# Exploring a nanobody interface with a DUF493 protein

Let's begin with the surface our nanobody covers. It belongs to a DUF493 domain-containing protein from Flavobacteriales, and it is made of two helical stretches and their adjoining loops. One stretch mixes acidic and hydrophobic side chains, while the other is rich in lysine.

Here is the target: MTSSQNSEEFYQRFLEKLKISHSWPGMYMFKFIMPTNSSYVDELILIFKDFDINISKKYSSNRKFLSISINIRLDLPEEVIKLYKKTRHFKGLIRL

And here is the starting nanobody: EVQLVESGGGLVQAGGSLRLSCVASGIDVSKRQMAWYRQPPGNERDWVATIYKGKPYYADSVKGRFTVSRDNAKNTLYLQMNSLEPEDTATYYCWDNGSIIWGQGTLVTVSS

Structure prediction before any mutation:
Amino acid sequence: MTSSQNSEEFYQRFLEKLKISHSWPGMYMFKFIMPTNSSYVDELILIFKDFDINISKKYSSNRKFLSISINIRLDLPEEVIKLYKKTRHFKGLIRL
Amino acid sequence: EVQLVESGGGLVQAGGSLRLSCVASGIDVSKRQMAWYRQPPGNERDWVATIYKGKPYYADSVKGRFTVSRDNAKNTLYLQMNSLEPEDTATYYCWDNGSIIWGQGTLVTVSS
């Protein structure tokens, strides 16, 4: 699973937007969509376990997809980028 | 510099057992969230097991057959694989969450 150079350019632009659109330290919400029976749900959540978080889960109406929302207190916008990078290898994961 | 080196793969008959090792340098395995992943031929990499703060976590497909553990003195992560089935055939990778680093992988082939 190799990321392209376009991924790094995307993260740099995203970092710039985070600095403008949010206050730091502050709250950020990750929202992840994945197939309902994905093998990695526990591992995804473990990535965030060392942070001050609140997690909610919702299923799509046909129960084919699981949505996980993670509200997290972070000191720096760079931490958002690092956390997204830790999730990019999960198959079928959509990051909103 | 973080490096992870997997070993212990090979050819094994169905029902057999195999233990994989991942020797780490540049990190302290005892203090890390570390995981095993596997990539079956022609498929994407899939999560197998994680050890975090001494507690193991497993994908449903391997629960009861696989055990993740570590040896802190050797700075090594292990995956004990029992009751192996042909569908366990894959390249197995070690992963460190903190550094976002993968090993090079070790191939496991389970024959019928």
């Amino acid at each position: 699973m190799t990321s392209s150079q376009n991924s790094e350019e995307f993260y740099q632009r995203f970092l710039e937007k985070l600095k403008i659109s949010h206050s730091w330290p502050g709250m950020y919400m990750f929202k992840f969509i994945m197939p309902t029976n994905s093998s990695y749900v526990d591992e995804l959540i473990l990535i965030f376990k060392d942070f001050d978080i609140n997690i909610s889960k919702k299923y799509s109406s046909n129960r084919k997809f699981l949505s996980i929302s993670i509200n997290i207190r972070l000191d720096l916008p760079e931490e958002v980028i690092k956390l997204y990078k830790k999730t990019r290898h999960f198959k079928g994961l959509i990051r909103l | 510099e973080v490096q992870l080196v997997e070993s212990g793969g090979g050819l094994v008959q169905a029902g057999g057992s195999l233990r994989l090792s991942c020797v780490a340098s540049g990190i302290d395995v005892s203090k890390r969230q570390m995981a095993w992943y596997r990539q079956p031929p022609g498929n994407e990499r899939d999560w197998v097991a994680t050890i975090y703060k001494g507690k193991p976590y497993y994908a449903d497909s391997v629960k009861g057959r696989f055990t993740v553990s570590r040896d802190n003195a050797k700075n090594t992560l292990y995956l004990q694989m029992n009751s192996l089935e042909p569908e366990d055939t894959a390249t197995y990778y070690c992963w460190d969450n903190g550094s976002i680093i993968w090993g090079q992988g070790t191939l496991v082939t389970v024959s019928s």

Numbering runs sequentially along each chain and follows no antibody scheme. Every structure and every change in binding you will meet is computed, and none is measured at the bench.

At the outset, the nanobody's CDR2 lies against the target's E43, L46 and D50, and its CDR3 reaches toward K85, K86 and H89. Framework residues join in, with W47 resting on the target's S39, Y40 and E43. Each variant makes one replacement in the best design so far, which we'll call the reference.

## Y57R

Y57R is predicted to be very detrimental to binding, relative to the reference. The tyrosine, in CDR2, rests against the target's L46, and with arginine the complex has no reliable pose. A flexible, charged side chain is probably a poor substitute for a flat ring beside leucine.

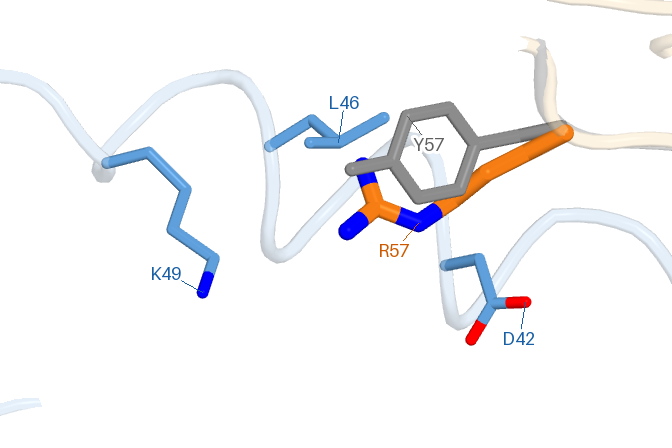
Y57R, laid onto the earlier design's pose, near the target's D42, L46 and K49, with the old side chain in gray, the new one in orange and target residues in blue. Throughout, dashed lines are the polar contacts of just the one model drawn; the discussion ignores those that don't recur across predictions.

## Y52I

With Y52I, predicted binding is severely impaired. This CDR2 tyrosine touches the target's L46 and hydrogen-bonds to D50. The isoleucine variant cannot be placed with confidence, so we can only infer the cause: isoleucine is shorter and has no polar group to offer D50.

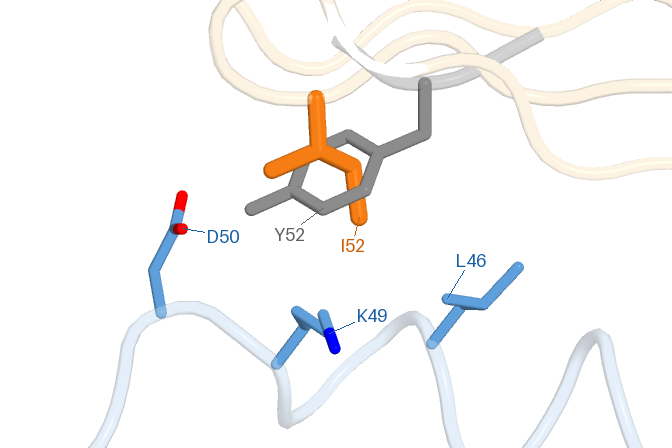
Y52I with the target's L46, K49 and D50.

## Y57G

Y57G makes predicted binding much weaker. Glycine removes the ring that covers the target's L46 and loosens the CDR2 backbone, and no convincing complex emerges. No charge is added here, which suggests that losing the tyrosine is itself costly.

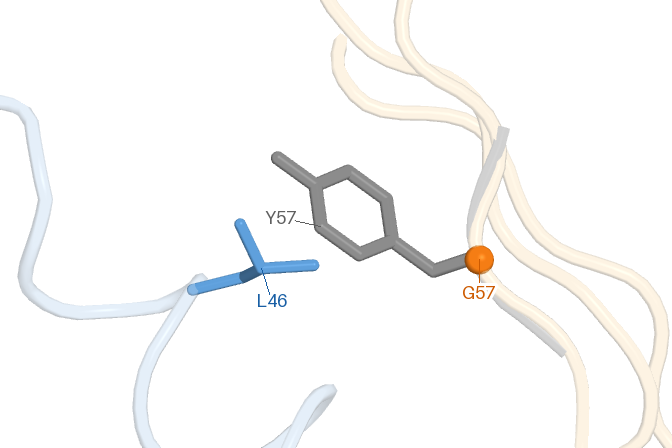
Y57G, laid onto the earlier design's pose, with the target's L46.

## T50I

T50I is likely to do great harm to binding, going by the prediction. This CDR2 threonine hydrogen-bonds to the target's E43 and sits against both E43 and L46. With isoleucine, the pose becomes uncertain. The branched shape remains but the hydroxyl is gone, which may leave the acid without a partner.

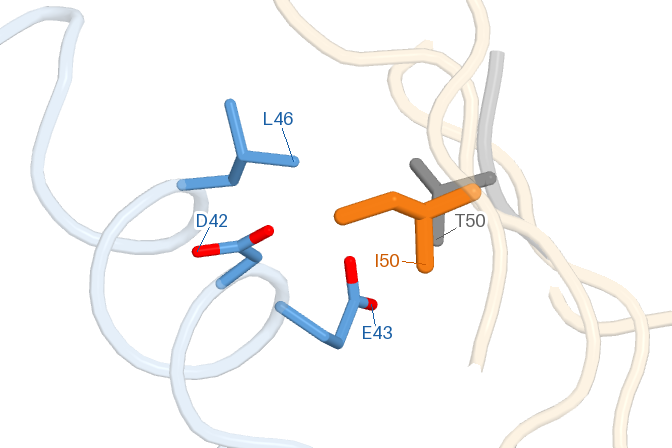
T50I, laid onto the earlier design's pose, with the target's D42, E43 and L46.

## G98A

Under G98A, predicted binding is improved. The glycine, in CDR3, only grazes the target's K86, and alanine just brushes K82 and K86. Elsewhere, the nanobody's Q33 in CDR1 loses its hydrogen bond to E43. These contacts don't explain the gain, though alanine may steady the loop by limiting backbone freedom. G98A goes into the reference.

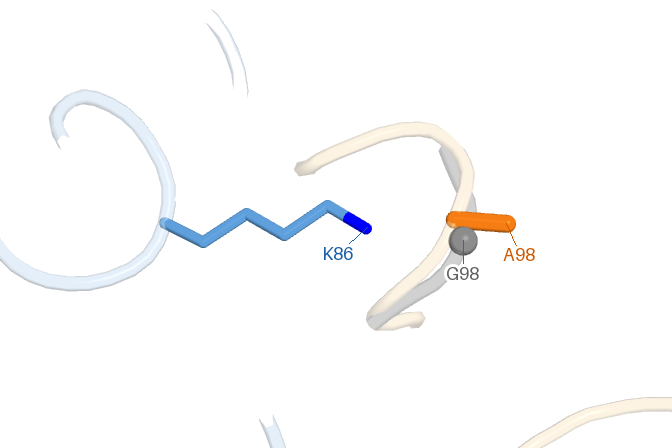
G98A with the target's K86.

## Y52R

Y52R makes predicted binding stronger. In the current reference, this CDR2 tyrosine lies against the target's L46, K49 and D50, with a hydrogen bond to D50. Arginine gives up L46, stays alongside K49 and forms a salt bridge with D50, while the nanobody's W47 slips off S39.

Think back to isoleucine here. The comparison suggests that reaching D50 with a hydrogen-bond donor matters more than hydrophobic contact, and that a positive charge helps further. We carry Y52R forward.

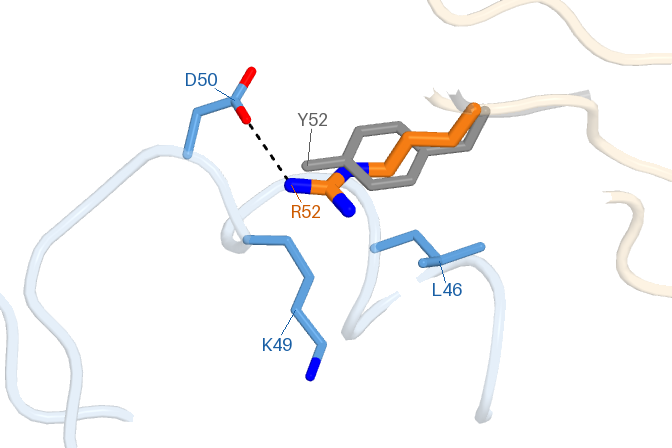
Y52R with the target's L46, K49 and D50.

## Y57N

Y57N is expected to be strongly detrimental compared with the reference. The ring on the target's L46 gives way to a small amide, and the nanobody finds no dependable position. Asparagine is polar, like the tyrosine hydroxyl, but presumably cannot supply the same broad surface.

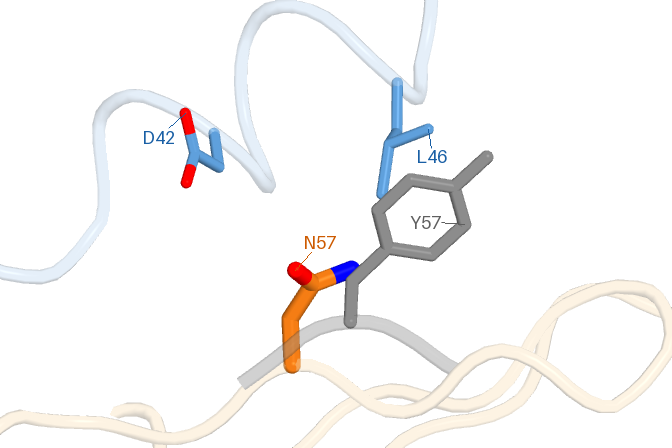
Y57N with the target's D42 and L46.

## A98D

With A98D, predicted binding is essentially preserved. In the reference, this CDR3 alanine now makes a backbone hydrogen bond to the target's K82. Aspartate lacks that bond and only skims K82 and K86. You might expect an acid to profit from nearby lysines, but no salt bridge forms. We keep alanine.

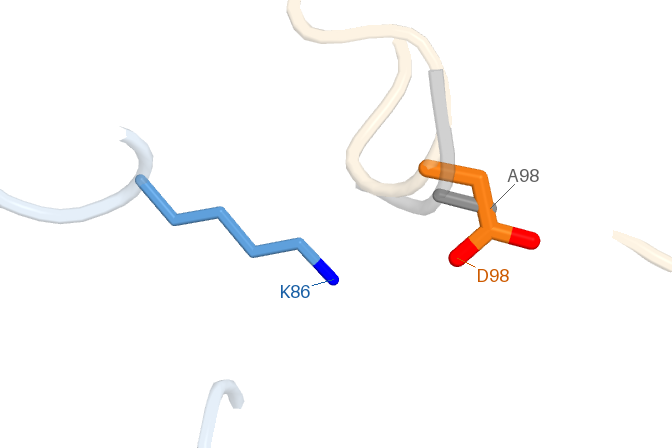
A98D with the target's K86.

## A59M

A59M makes computed binding stronger. Alanine at this CDR2 position hardly reaches the target's S39, whereas methionine settles against it. The nanobody's W47 also regains S39, and its I100 picks up K82. The longer, flexible side chain plausibly fills spare room beside the target's loop. A59M joins the reference.

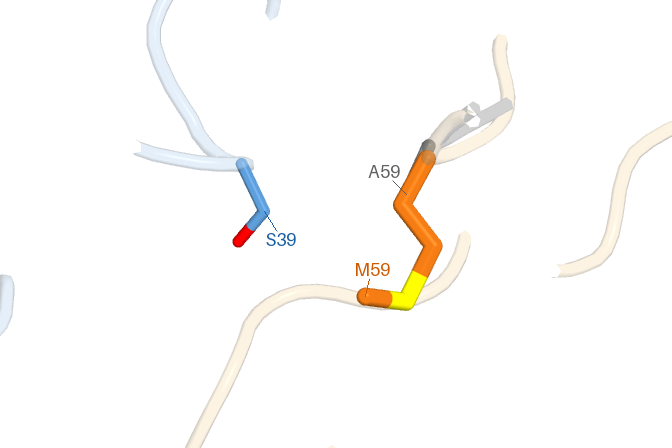
A59M with the target's S39.

## Y57N alongside M59

Y57N, now with methionine two positions away, is again predicted to be highly detrimental. Without the tyrosine against the target's L46, the binding mode is once more unresolved. The added contact at S39 apparently cannot make up for the ring.

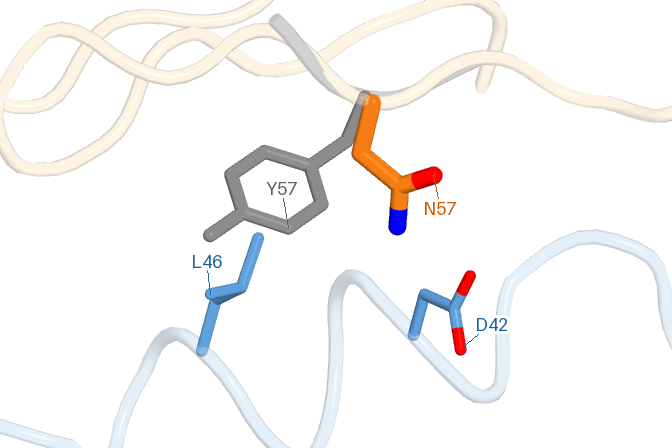
Y57N, laid onto the earlier design's pose, with the target's D42 and L46.

## T50S

Under T50S, predicted binding is impaired. Serine keeps this CDR2 position's hydrogen bond to the target's E43 but loses threonine's close fit against E43 and L46. Elsewhere in the nanobody, D46 gains a hydrogen bond to S39 and I100 loses K82.

Set this beside isoleucine, and both parts of threonine seem useful: the hydroxyl for the acid and the methyl for packing. Threonine stays.

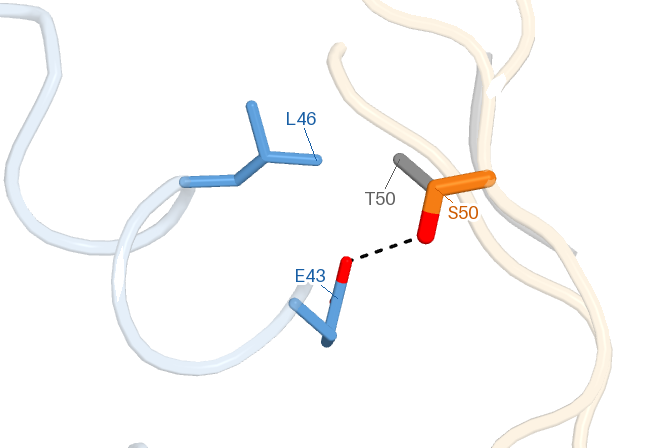
T50S with the target's E43 and L46.

## I100E

I100E makes predicted binding far weaker. This CDR3 isoleucine leans on the target's K82 and K86. Glutamate keeps only K86, and forms a salt bridge with it. But the nanobody's Q33 comes off L46, N97 loses its packing against K86, and A98 loses its backbone bond to K82. The new charge pair may come at the price of disturbing the surrounding fit.

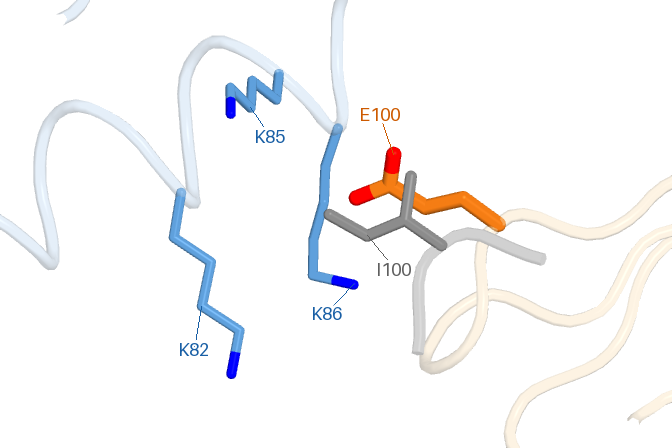
I100E with the target's K82, K85 and K86.

## Y57L

Y57L is likely, in the computed comparison, to be very damaging to binding. Leucine looks like a natural partner for the target's L46, yet the variant has no trustworthy pose. Hydrophobicity alone appears insufficient at this CDR2 position, and tyrosine's size, flat shape or hydroxyl may be needed.

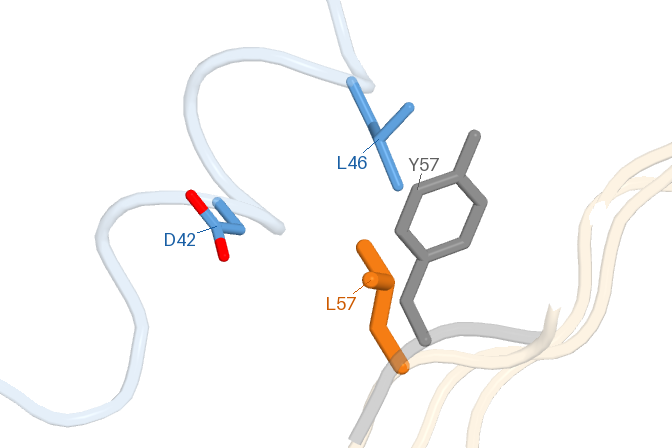
Y57L with the target's D42 and L46.

## N97Y

With N97Y, predicted binding is greatly impaired. This CDR3 asparagine nestles against the target's K86 and hydrogen-bonds to it through the backbone. With tyrosine, no firm arrangement of the two proteins is found. The much larger ring may crowd a spot where the loop approaches closely.

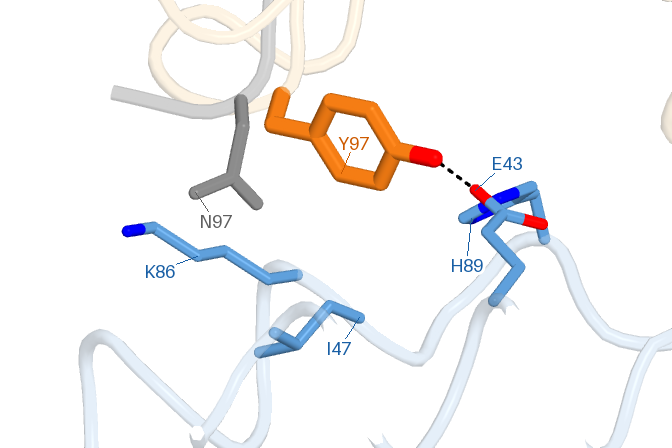
N97Y with the target's E43, I47, K86 and H89.

## S99T

S99T makes predicted binding no different, or nearly so. Neither serine nor threonine at this CDR3 position has a lasting contact with the target, so the extra methyl probably has little to act on. The neighboring I100 loses the target's K82 without evident cost. Serine remains.

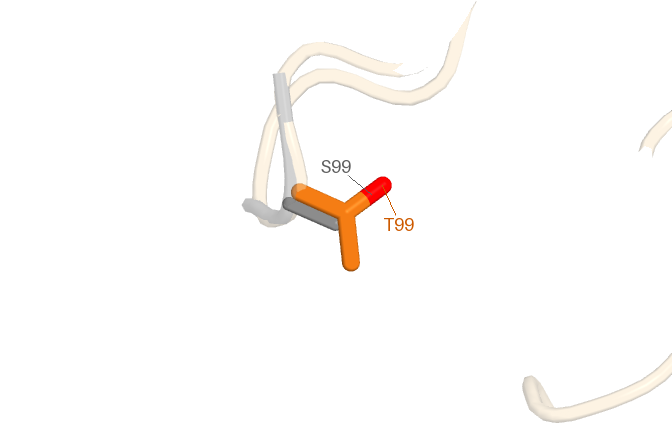
S99T, with no target residue close enough to be drawn.

## I100D

I100D is predicted to be beneficial relative to the reference. Where the CDR3 isoleucine touches the target's K82 and K86, aspartate keeps K86 and forms a salt bridge with R88.

The wider interface adjusts too. The nanobody's R45 now meets H89, W47 hydrogen-bonds to E43, and W95 rests on K86. In exchange, its Y37 loses a hydrogen bond to H89, E44 leaves K91, and K53 loses a salt bridge with D50.

Glutamate carries the same charge, so charge alone cannot be the explanation. The shorter aspartate seems to pair with R88 in a geometry the rest of the interface can accommodate. I100D enters the reference.

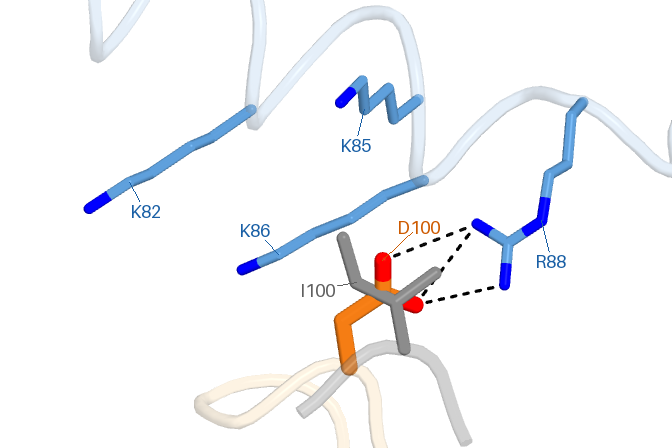
I100D with the target's K82, K85, K86 and R88.

## R52H

Under R52H, predicted binding is sharply impaired. Histidine at this CDR2 position still touches the target's K49 and hydrogen-bonds to its backbone, but arginine's salt bridge with D50 disappears. In the framework, Y37 trades F90 for a hydrogen bond to E43, while W47 loses both S39 and its own bond to E43.

Histidine is shorter and mostly uncharged at neutral pH. Tyrosine and arginine both engage D50, and failing to do so is the likely problem.

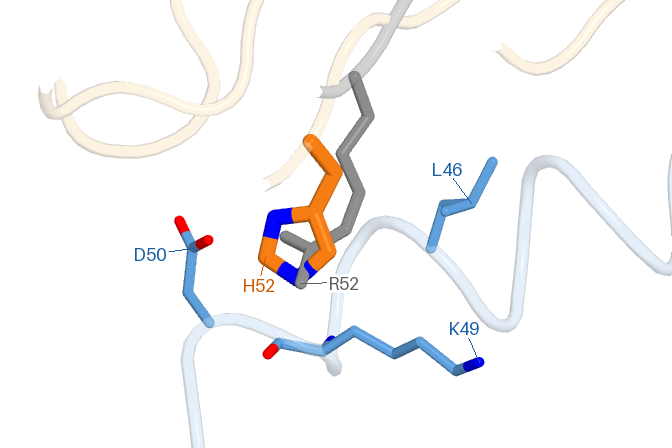
R52H with the target's L46, K49 and D50.

## T50M

T50M makes predicted binding much weaker. In the reference, this CDR2 threonine bonds to the target's E43 and touches L46, and with methionine the complex cannot be modelled confidently. As with isoleucine, we add bulk and remove the hydroxyl, and either could be responsible.

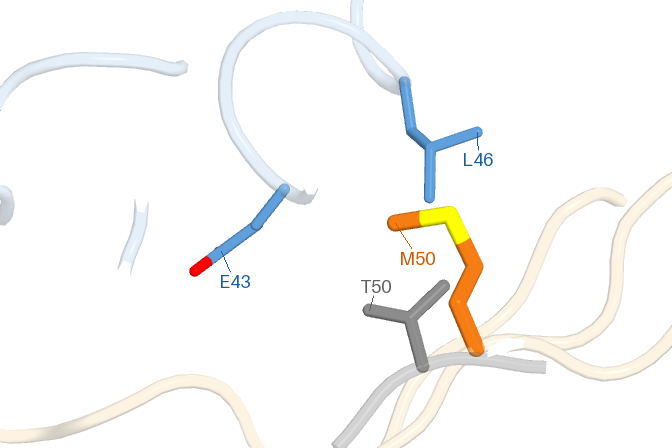
T50M with the target's E43 and L46.

## G98A, Y52R, A59M and I100D together

The best design overall carries these four replacements. It is predicted to bind far better than the start, and its modelled interface is a confident one.

Here is its sequence: EVQLVESGGGLVQAGGSLRLSCVASGIDVSKRQMAWYRQPPGNERDWVATIRKGKPYYMDSVKGRFTVSRDNAKNTLYLQMNSLEPEDTATYYCWDNASDIWGQGTLVTVSS

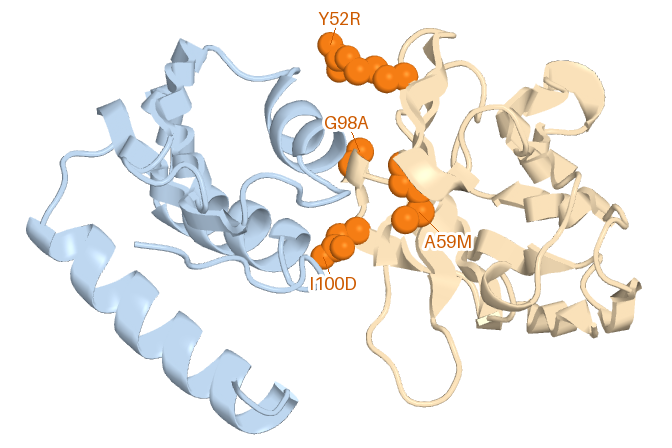
The whole final complex, with the target in pale blue, the nanobody in pale orange and the side chains that differ from the start as orange spheres.

So what does this target want from a binder? Around its E43 and L46, the predictions favor a close, specific fit from CDR2. That means threonine at nanobody position 50, small and bearing both a hydroxyl and a methyl, and tyrosine at 57, where arginine, glycine, asparagine and leucine all fare badly. At 52 they favor a long donor that reaches the target's D50, with arginine the best of those tried. At 59 they prefer methionine to alanine for reaching S39.

On the basic side, they favor the compact asparagine at nanobody position 97 against the target's K86, and aspartate at 100 paired with R88. Alanine or aspartate serves at 98, and serine or threonine at 99. The nanobody's Q33, Y37, R45, W47, W95 and W102 complete the modelled interface, though no variant tests them.

The predictions argue against removing the ring at 57, putting larger hydrophobic residues at 50, using side chains at 52 that miss D50, and adding a bulky ring at 97. They also caution against swapping residues that merely look alike, since serine for threonine at 50, or glutamate in place of aspartate at 100, is expected to cost binding.